# Substitutions in a minibinder against an Actinoplanes DUF7674 protein

The target, a DUF7674 family protein from Actinoplanes: MSDYVPSPVAVAAMRRLVASVAGTGPILEEHVNDNDEVLPHLLIADLRRWFVDAVVAGNARGVTDFLAAIEVLYASEDPDTRNVMEVSFMEDLLALPDANEQAAIEVLQLRAGPRTREGLIATYTYLHPPGDEARPAS

The starting minibinder, 84 residues long: MSRKLKKFVKYFEEMFPHDLRSLEEFKSKEELREHVKLFFKAPEIQELARKRGAELSEEEIEEIVEELVERLEARLERRRRRRQ

Structure prediction before any mutation:
Amino acid sequence: MSDYVPSPVAVAAMRRLVASVAGTGPILEEHVNDNDEVLPHLLIADLRRWFVDAVVAGNARGVTDFLAAIEVLYASEDPDTRNVMEVSFMEDLLALPDANEQAAIEVLQLRAGPRTREGLIATYTYLHPPGDEARPAS
Amino acid sequence: MSRKLKKFVKYFEEMFPHDLRSLEEFKSKEELREHVKLFFKAPEIQELARKRGAELSEEEIEEIVEELVERLEARLERRRRRRQ
């Protein structure tokens, strides 16, 4: 079995996300200090928490920039980059969300770009398959 | 837990993004301890650890167990404070 090596494309994508969102630089710095490299699934999890905090704090610029940045990641032709977003950003956010995470999900529903919306819908559908009988919400 | 061991656990979290992160679903420290021990004692996990230059002794597995138990305890403490 070969050693695990993160996708270089996914690593570059994570660095570009951080470069485009003011306030996330310290997260990348701490991550690299702790791990001696970029580990995309772990880094995106910290950035997801930053996004949730930005929504709750009313950091309007941070939220807008983050939404634009993840739209680029969801539009990536690199399957490893898309997998990071699907598994360690969206699925983790949608699985048993707390109140703060619910607020961030609402922001995604209202303001995310089209590729991010496709990802949200796909992950939600995966977690809540359409064959289940739904109770009316209201 | 040593820096080397912390990096090793993080590599497993990166490789298995759901397995190790879902350990917070356990309801008790005893269940968590047993599950973590079984996971890291599995032959395929031991071989992966060895190939990455980390030898997982029973002492090192216990260190990993205690680190993950501390994460669970912190989560449970936050929930208790919210109720009070």

The site combines acidic patches (target Asp36 and Glu37; Glu91 and Asp92) with aromatic and nonpolar side chains (target Tyr4, Leu39, His41, Leu42 and Val87). Binder helix 1 lies across them, while helix 3 meets the target's N-terminus. All structures and binding outcomes here are computational estimates, and none has been measured.

Each candidate adds substitutions to the template, the best binder so far, and replaces it only if predicted to bind better.

## E14F + H18N + R52S

Binder Glu14 hydrogen-bonds to target Tyr4 and the backbone of His41 and Leu42. Binder His18 rests against target Val87 and Glu91, and binder Arg52 grazes target Asp3 and Tyr4. Predicted affinity is far lower, and the candidate cannot be placed reliably. Phenylalanine's inability to accept those hydrogen bonds may contribute.

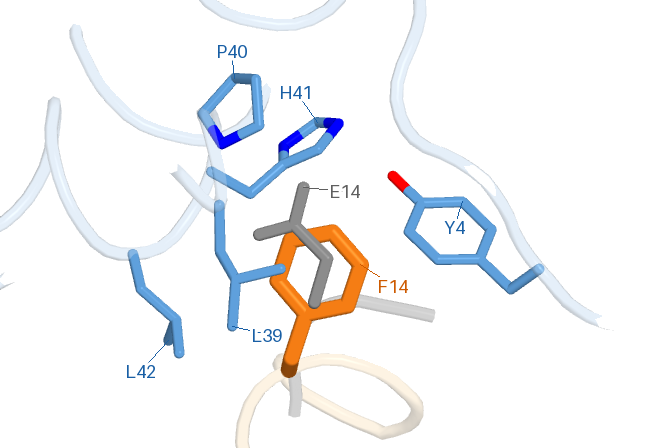
E14F overlaid on the template pose, with the old side chain gray, the new one orange, and target Tyr4, His41, Leu42 and neighbors blue. Here and below, any dashes link polar atoms that lie close in one sampled model; only those that persist from model to model count as bonds in the text.

## R3K + E14M

Binder Arg3 forms a salt bridge with target Asp36, and Glu14 bonds to the target backbone. The pair is predicted to diminish binding greatly, leaving no dependable complex. Lysine keeps the charge, so the loss of glutamate's carboxylate is the likelier cause.

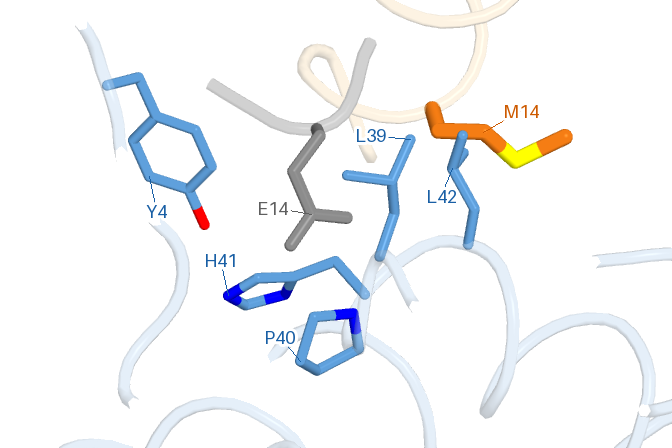
E14M on the template pose, beside target Tyr4 and Leu39 through Leu42.

## K10R + E14P

Binder Lys10 lies against target Leu42, a helical turn from the hydrogen-bonding binder Glu14. Predicted affinity decreases sharply, and the new contacts are uncertain. Proline removes the carboxylate and, lacking a backbone NH, may also distort helix 1.

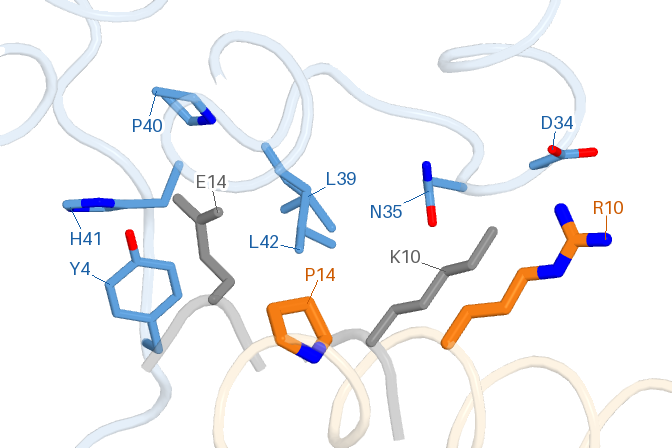
E14P and K10R on the template pose, near target Tyr4, Asn35 and Leu42.

## K7G + K10W

Binder Lys7 pairs with target Asp36, while binder Lys10 touches target Leu42. This candidate is a much poorer predicted binder, with no settled orientation. Glycine gives up the salt bridge and may loosen the helix, and tryptophan may fit badly.

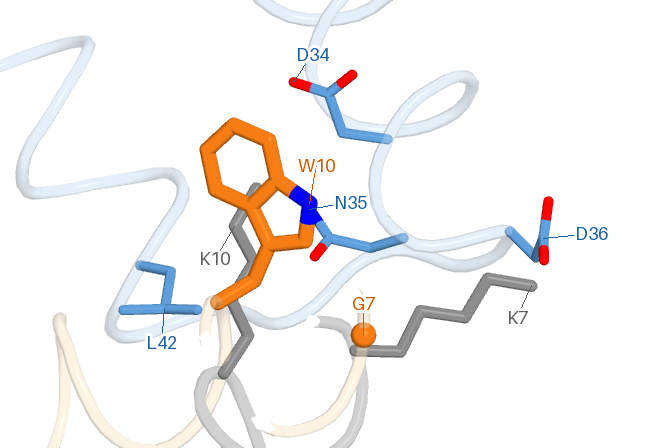
K10W and K7G on the template pose, with target Asp34, Asn35, Asp36 and Leu42.

## K10M + E13V + R52G

The binder's Lys10 and Glu13 both contact target Leu42, and its Arg52 brushes target Asp3 and Tyr4. Predicted affinity falls steeply, and no trustworthy arrangement emerges. Nonpolar groups might seem suited to a leucine neighbor, but valine and glycine both tend to destabilize helices.

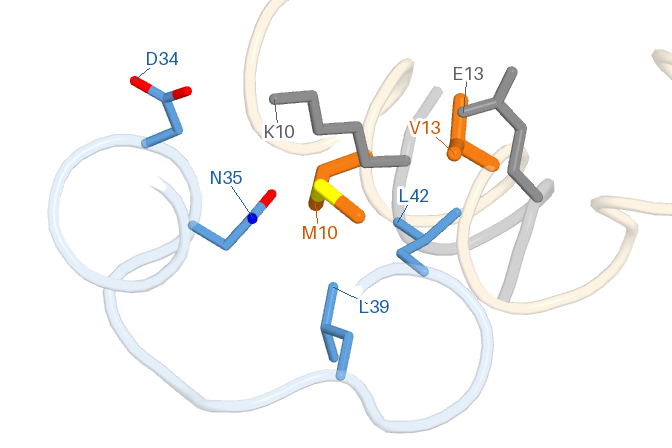
K10M and E13V on the template pose, near target Asn35, Leu39 and Leu42.

## M15L + R52Y

Binder Met15 leans on target Tyr4, which binder Arg52 only skims. Predicted affinity is much lower, with the binding geometry unresolved. These modest contacts do not explain so large a loss.

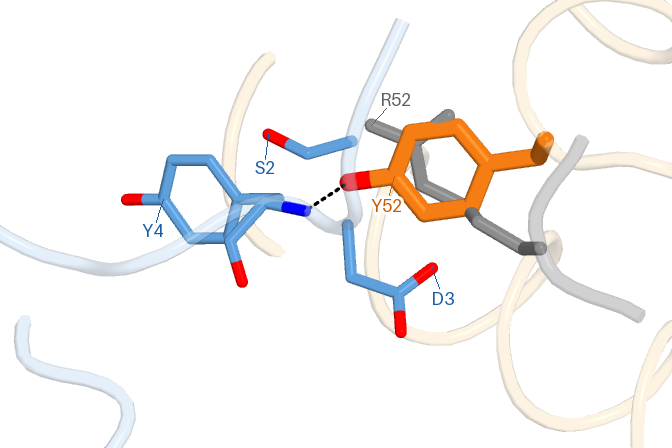
R52Y beside target Ser2, Asp3 and Tyr4.

## K7R + R21K

Binder Lys7 bridges to target Asp36; binder Arg21 bridges to target Asp92 and hydrogen-bonds to Ser88. Predicted affinity decreases, and the binder's placement becomes doubtful. Both charges survive, suggesting that side-chain reach or hydrogen-bond geometry also matters.

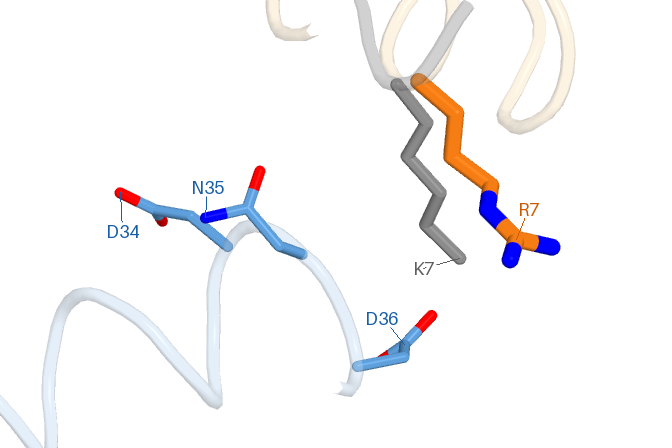
K7R on the template pose, with target Asp34, Asn35 and Asp36.

## Y11L + K51R

Binder Tyr11 hydrogen-bonds to target Glu37 and touches Leu39, while binder Lys51 bonds to the backbone of target Met1. The result is a poorer predicted binder whose contacts cannot be assigned. Leucine lacks tyrosine's ring and hydroxyl, which may account for part of the loss.

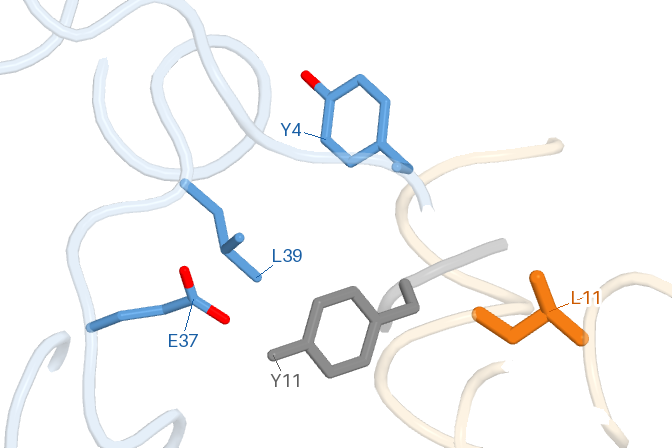
Y11L on the template pose, among target Tyr4, Glu37 and Leu39.

## E14D + H18N + R21S

The binder's Glu14 engages the target backbone, its His18 meets target Val87 and Glu91, and its Arg21 holds target Ser88 and Asp92. Together the substitutions are predicted to diminish binding severely, and no clear pose remains. Shortening all three side chains may put their partners out of reach, but no single change can be blamed.

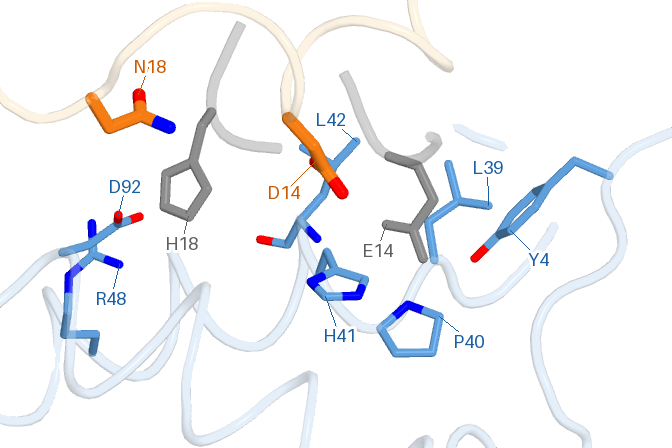
E14D and H18N on the template pose, near target Tyr4, His41, Arg48 and Asp92.

## E13K + E14F

Binder Glu13 touches target Leu42, whose backbone bonds to binder Glu14. Predicted affinity drops far below the template's, without a reliable complex. Phenylalanine again removes the hydrogen-bond acceptor, although the adjacent charge reversal could also contribute.

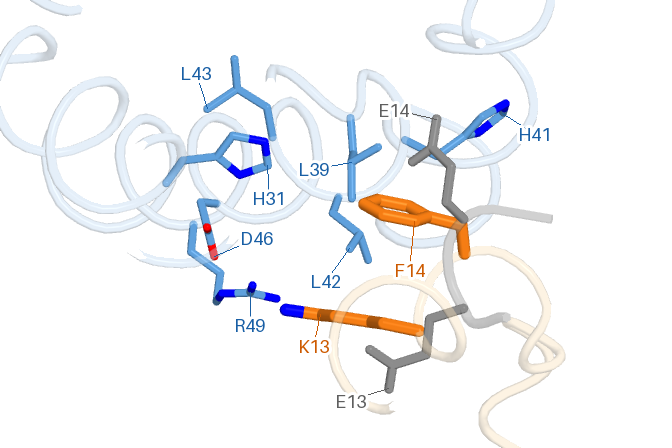
E14F and E13K on the template pose, near target His41, Leu42, Asp46 and Arg49.

## R21Q + K51I + R52M

The binder's Arg21 pairs with target Asp92, its Lys51 bonds to target Met1, and its Arg52 lies at the edge of target Asp3 and Tyr4. A large decrease in predicted affinity follows, with uncertain placement. Removing these positive charges plausibly weakens attraction to an acidic target.

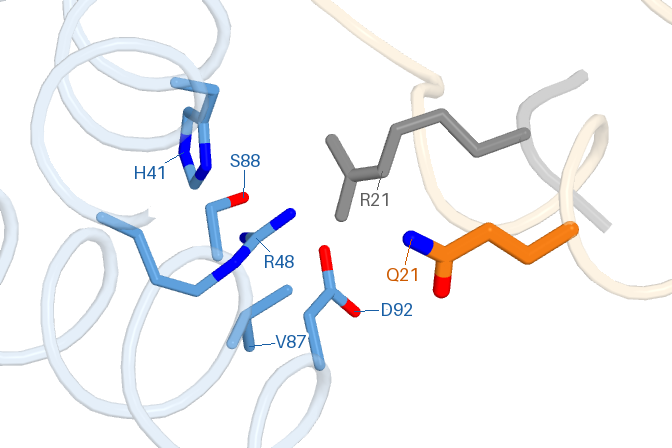
R21Q on the template pose, near target Val87, Ser88 and Asp92.

## R21T + L48M

Binder Arg21 reaches target Ser88 and Asp92, and binder Leu48 sits against target Met1. This is a far poorer predicted binder, and its interface is undefined. Threonine, short and uncharged, probably cannot stand in for arginine.

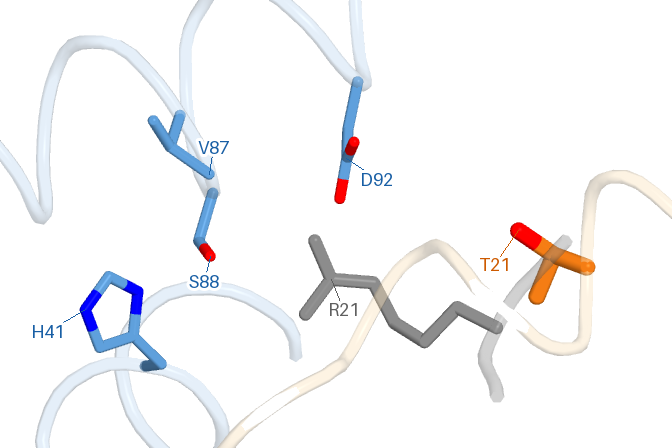
R21T on the template pose, with target His41, Val87, Ser88 and Asp92.

## H18F + K51F

Binder His18 contacts target Val87 and Glu91, while binder Lys51 donates a hydrogen bond to target Met1. Predicted affinity is greatly reduced, and no convincing pose appears. Losing polar groups at both positions may outweigh any added nonpolar contact.

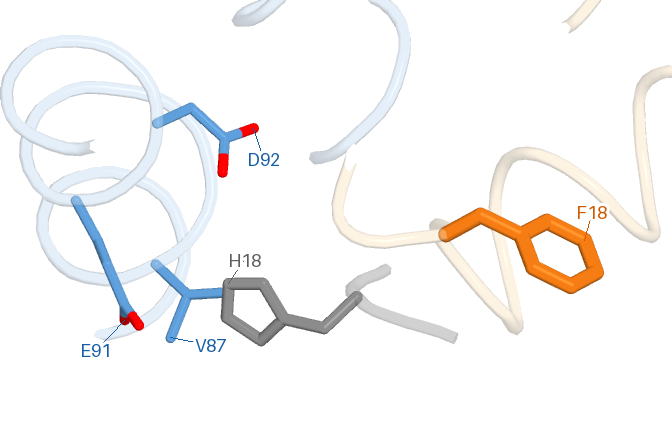
H18F on the template pose, with target Val87, Glu91 and Asp92.

## K10H + E14D + D19N

Binder Lys10 touches target Leu42, and binder Glu14 bonds to target Tyr4 and the His41 and Leu42 backbone. Binder Asp19 has no lasting target contact. Predicted affinity is far higher, and this candidate becomes the template.

The binder shifts. Its His10 stays against target Leu42 and adds a hydrogen bond to Asn35, while its Asp14 still bonds to target Tyr4 and the His41 backbone. Its Asn19 remains without a steady partner. Elsewhere, binder Leu20 meets target Val87 as binder His18 leaves it, and binder Arg21 gains a salt bridge to target Glu91.

The shorter acid may preserve the backbone anchor while letting the helix settle differently. Yet E14D also appears in a much poorer predicted binder, alongside H18N + R21S, so the gain belongs to the combination.

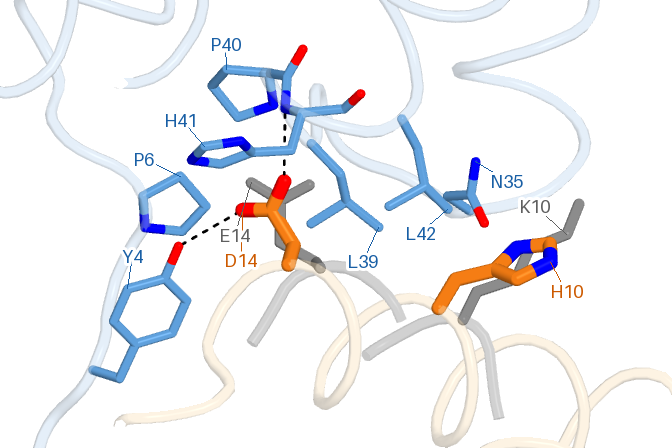
E14D and K10H with target Tyr4, Asn35, His41 and Leu42.

## R21K + R82H

In the new template, binder Arg21 bridges to target Glu91 and touches Tyr126, while Arg82 in binder helix 4 lies against target Leu127 and His128. Predicted affinity decreases greatly, and the pose becomes unreliable. Arginine's length and flat charged tip may be hard to replace at either position.

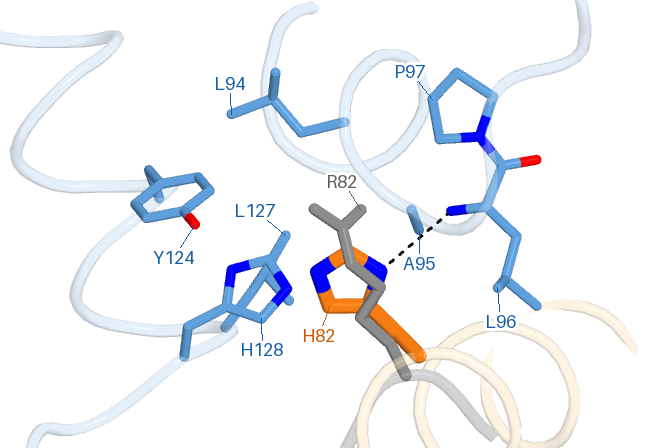
R82H among target Leu94, Leu96, Leu127 and His128.

## R52H + R83M

Binder Arg52 now forms a salt bridge with target Glu37, and binder Arg83 lightly contacts target Tyr126 and Leu127. The pair is predicted to diminish binding strongly, leaving the new contacts in doubt. Histidine is shorter and mostly neutral, so loss of the bridge is a plausible cause.

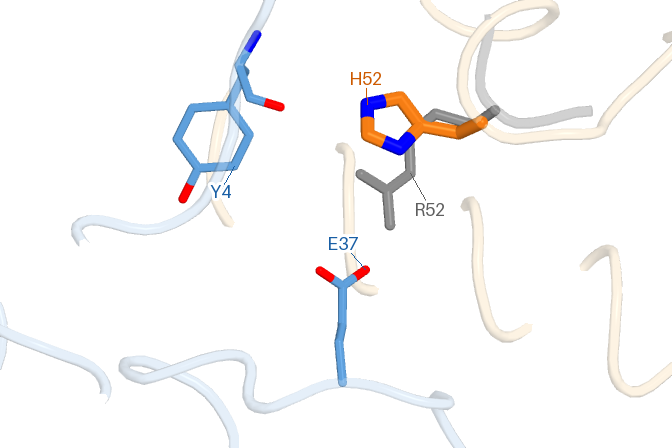
R52H on the template pose, beside target Tyr4 and Glu37.

## Y11R + E13D + R79F

The binder's Tyr11 now rests on target Tyr4 and bonds to its backbone. Binder Glu13 touches target Leu42, and binder Arg79 bridges to target Glu91 and Asp92 while bonding to the Val87 backbone. Predicted affinity is far lower, with no secure placement. Phenylalanine cannot reproduce arginine's polar network, though the helix 1 changes may also cost.

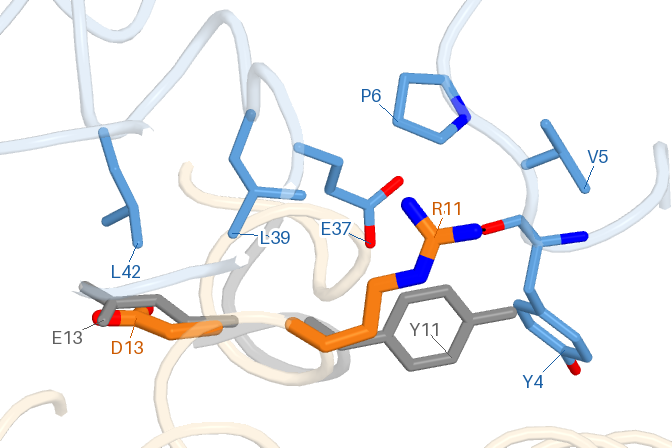
Y11R and E13D near target Tyr4, Glu37, Leu39 and Leu42.

## H10R + E13Q + D14E

The binder's His10 bonds to target Asn35, its Glu13 touches target Leu42, and its Asp14 bonds to target Tyr4 and His41. The candidate is a much poorer predicted binder.

Here a shifted pose can be read. Binder Arg10 trades the bond to target Asn35 for a salt bridge with Asp34, binder Gln13 only grazes target Leu42, and binder Glu14 recovers its original contacts. Binder Lys7 no longer lies against target Asn35 and Asp36, and binder Leu20 leaves target Val87. The helix seems to slip back toward its starting arrangement, a cost that new salt bridges apparently do not repay.

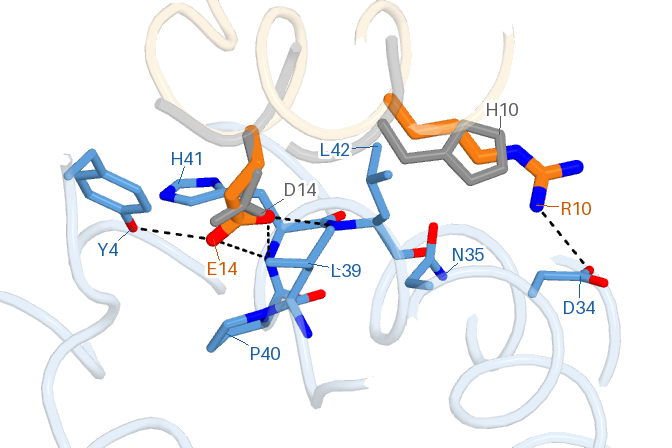
D14E and H10R with target Tyr4, Asp34, Asn35, His41 and Leu42.

## M15Y + P17L

Binder Met15 contacts target Tyr4, while binder Pro17 has no steady partner in this template. The pair is predicted to boost binding greatly, and both substitutions are kept.

Binder Tyr15 maintains the contact with target Tyr4, and binder Leu17 reaches target His41. Binder His18, itself unchanged, gains hydrogen bonds to target His41 and Asp80, and binder Glu24 no longer sits close to the like-charged target Glu91. Hydrogen bonds are lost between the binder's Asp14 backbone and target Tyr4, and between binder Arg75 and target Ser88. Replacing proline may regularize helix 1 and position its neighbors better, although the contribution of M15Y cannot be separated.

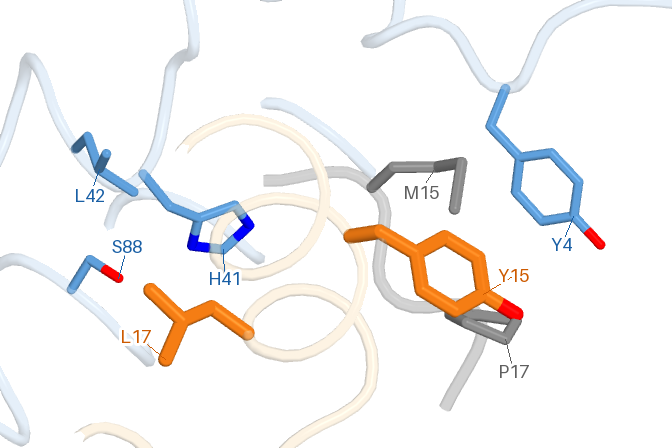
P17L and M15Y, with the old binder laid onto the new pose, near target Tyr4, His41, Leu42 and Ser88.

## K10H + E14D + M15Y + P17L + D19N

The best design overall has a confidently modelled interface and far higher predicted affinity than the start: MSRKLKKFVHYFEDYFLHNLRSLEEFKSKEELREHVKLFFKAPEIQELARKRGAELSEEEIEEIVEELVERLEARLERRRRRRQ

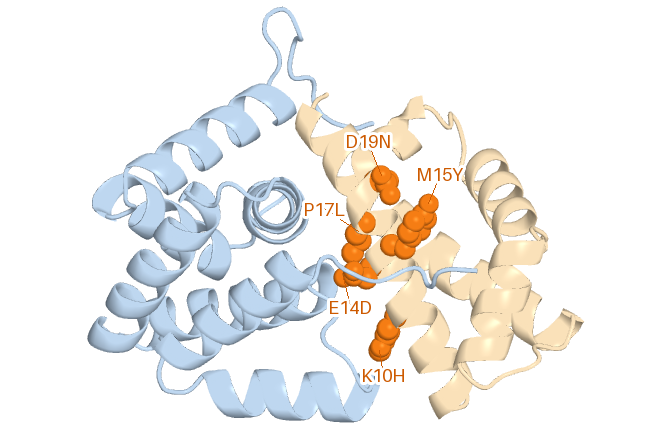
The final complex, with the target pale blue, the binder pale orange, and side chains that differ from the start as orange spheres.

## What the predictions favor

Binder helix 1 carries the center of the interface. The predictions favor a short acid at position 14 to meet the target His41 backbone, together with histidine at 10 for target Asn35 and Leu42. They favor tyrosines at binder positions 11 and 15 against target Tyr4, and leucines at 17 and 20 against target His41 and Val87. Binder His18 supplies a polar ring for target His41, Asp80 and Asn83.

Around this center, long basic side chains suit the target's acids: binder Arg3 and Lys7 for target Asp36, binder Arg52 for target Glu37, and binder Arg21, Arg75 and Arg79 for the target's Glu91 and Asp92 patch. Binder Arg82 and Arg83 extend the interface to target Tyr126 through His128.

The predictions disfavor combinations that put a nonpolar residue at binder position 14, introduce proline or glycine into contacting helices, or replace salt-bridging arginines, even with lysine. Because every candidate carries several substitutions, these preferences are better supported as combinations than as rules for single positions.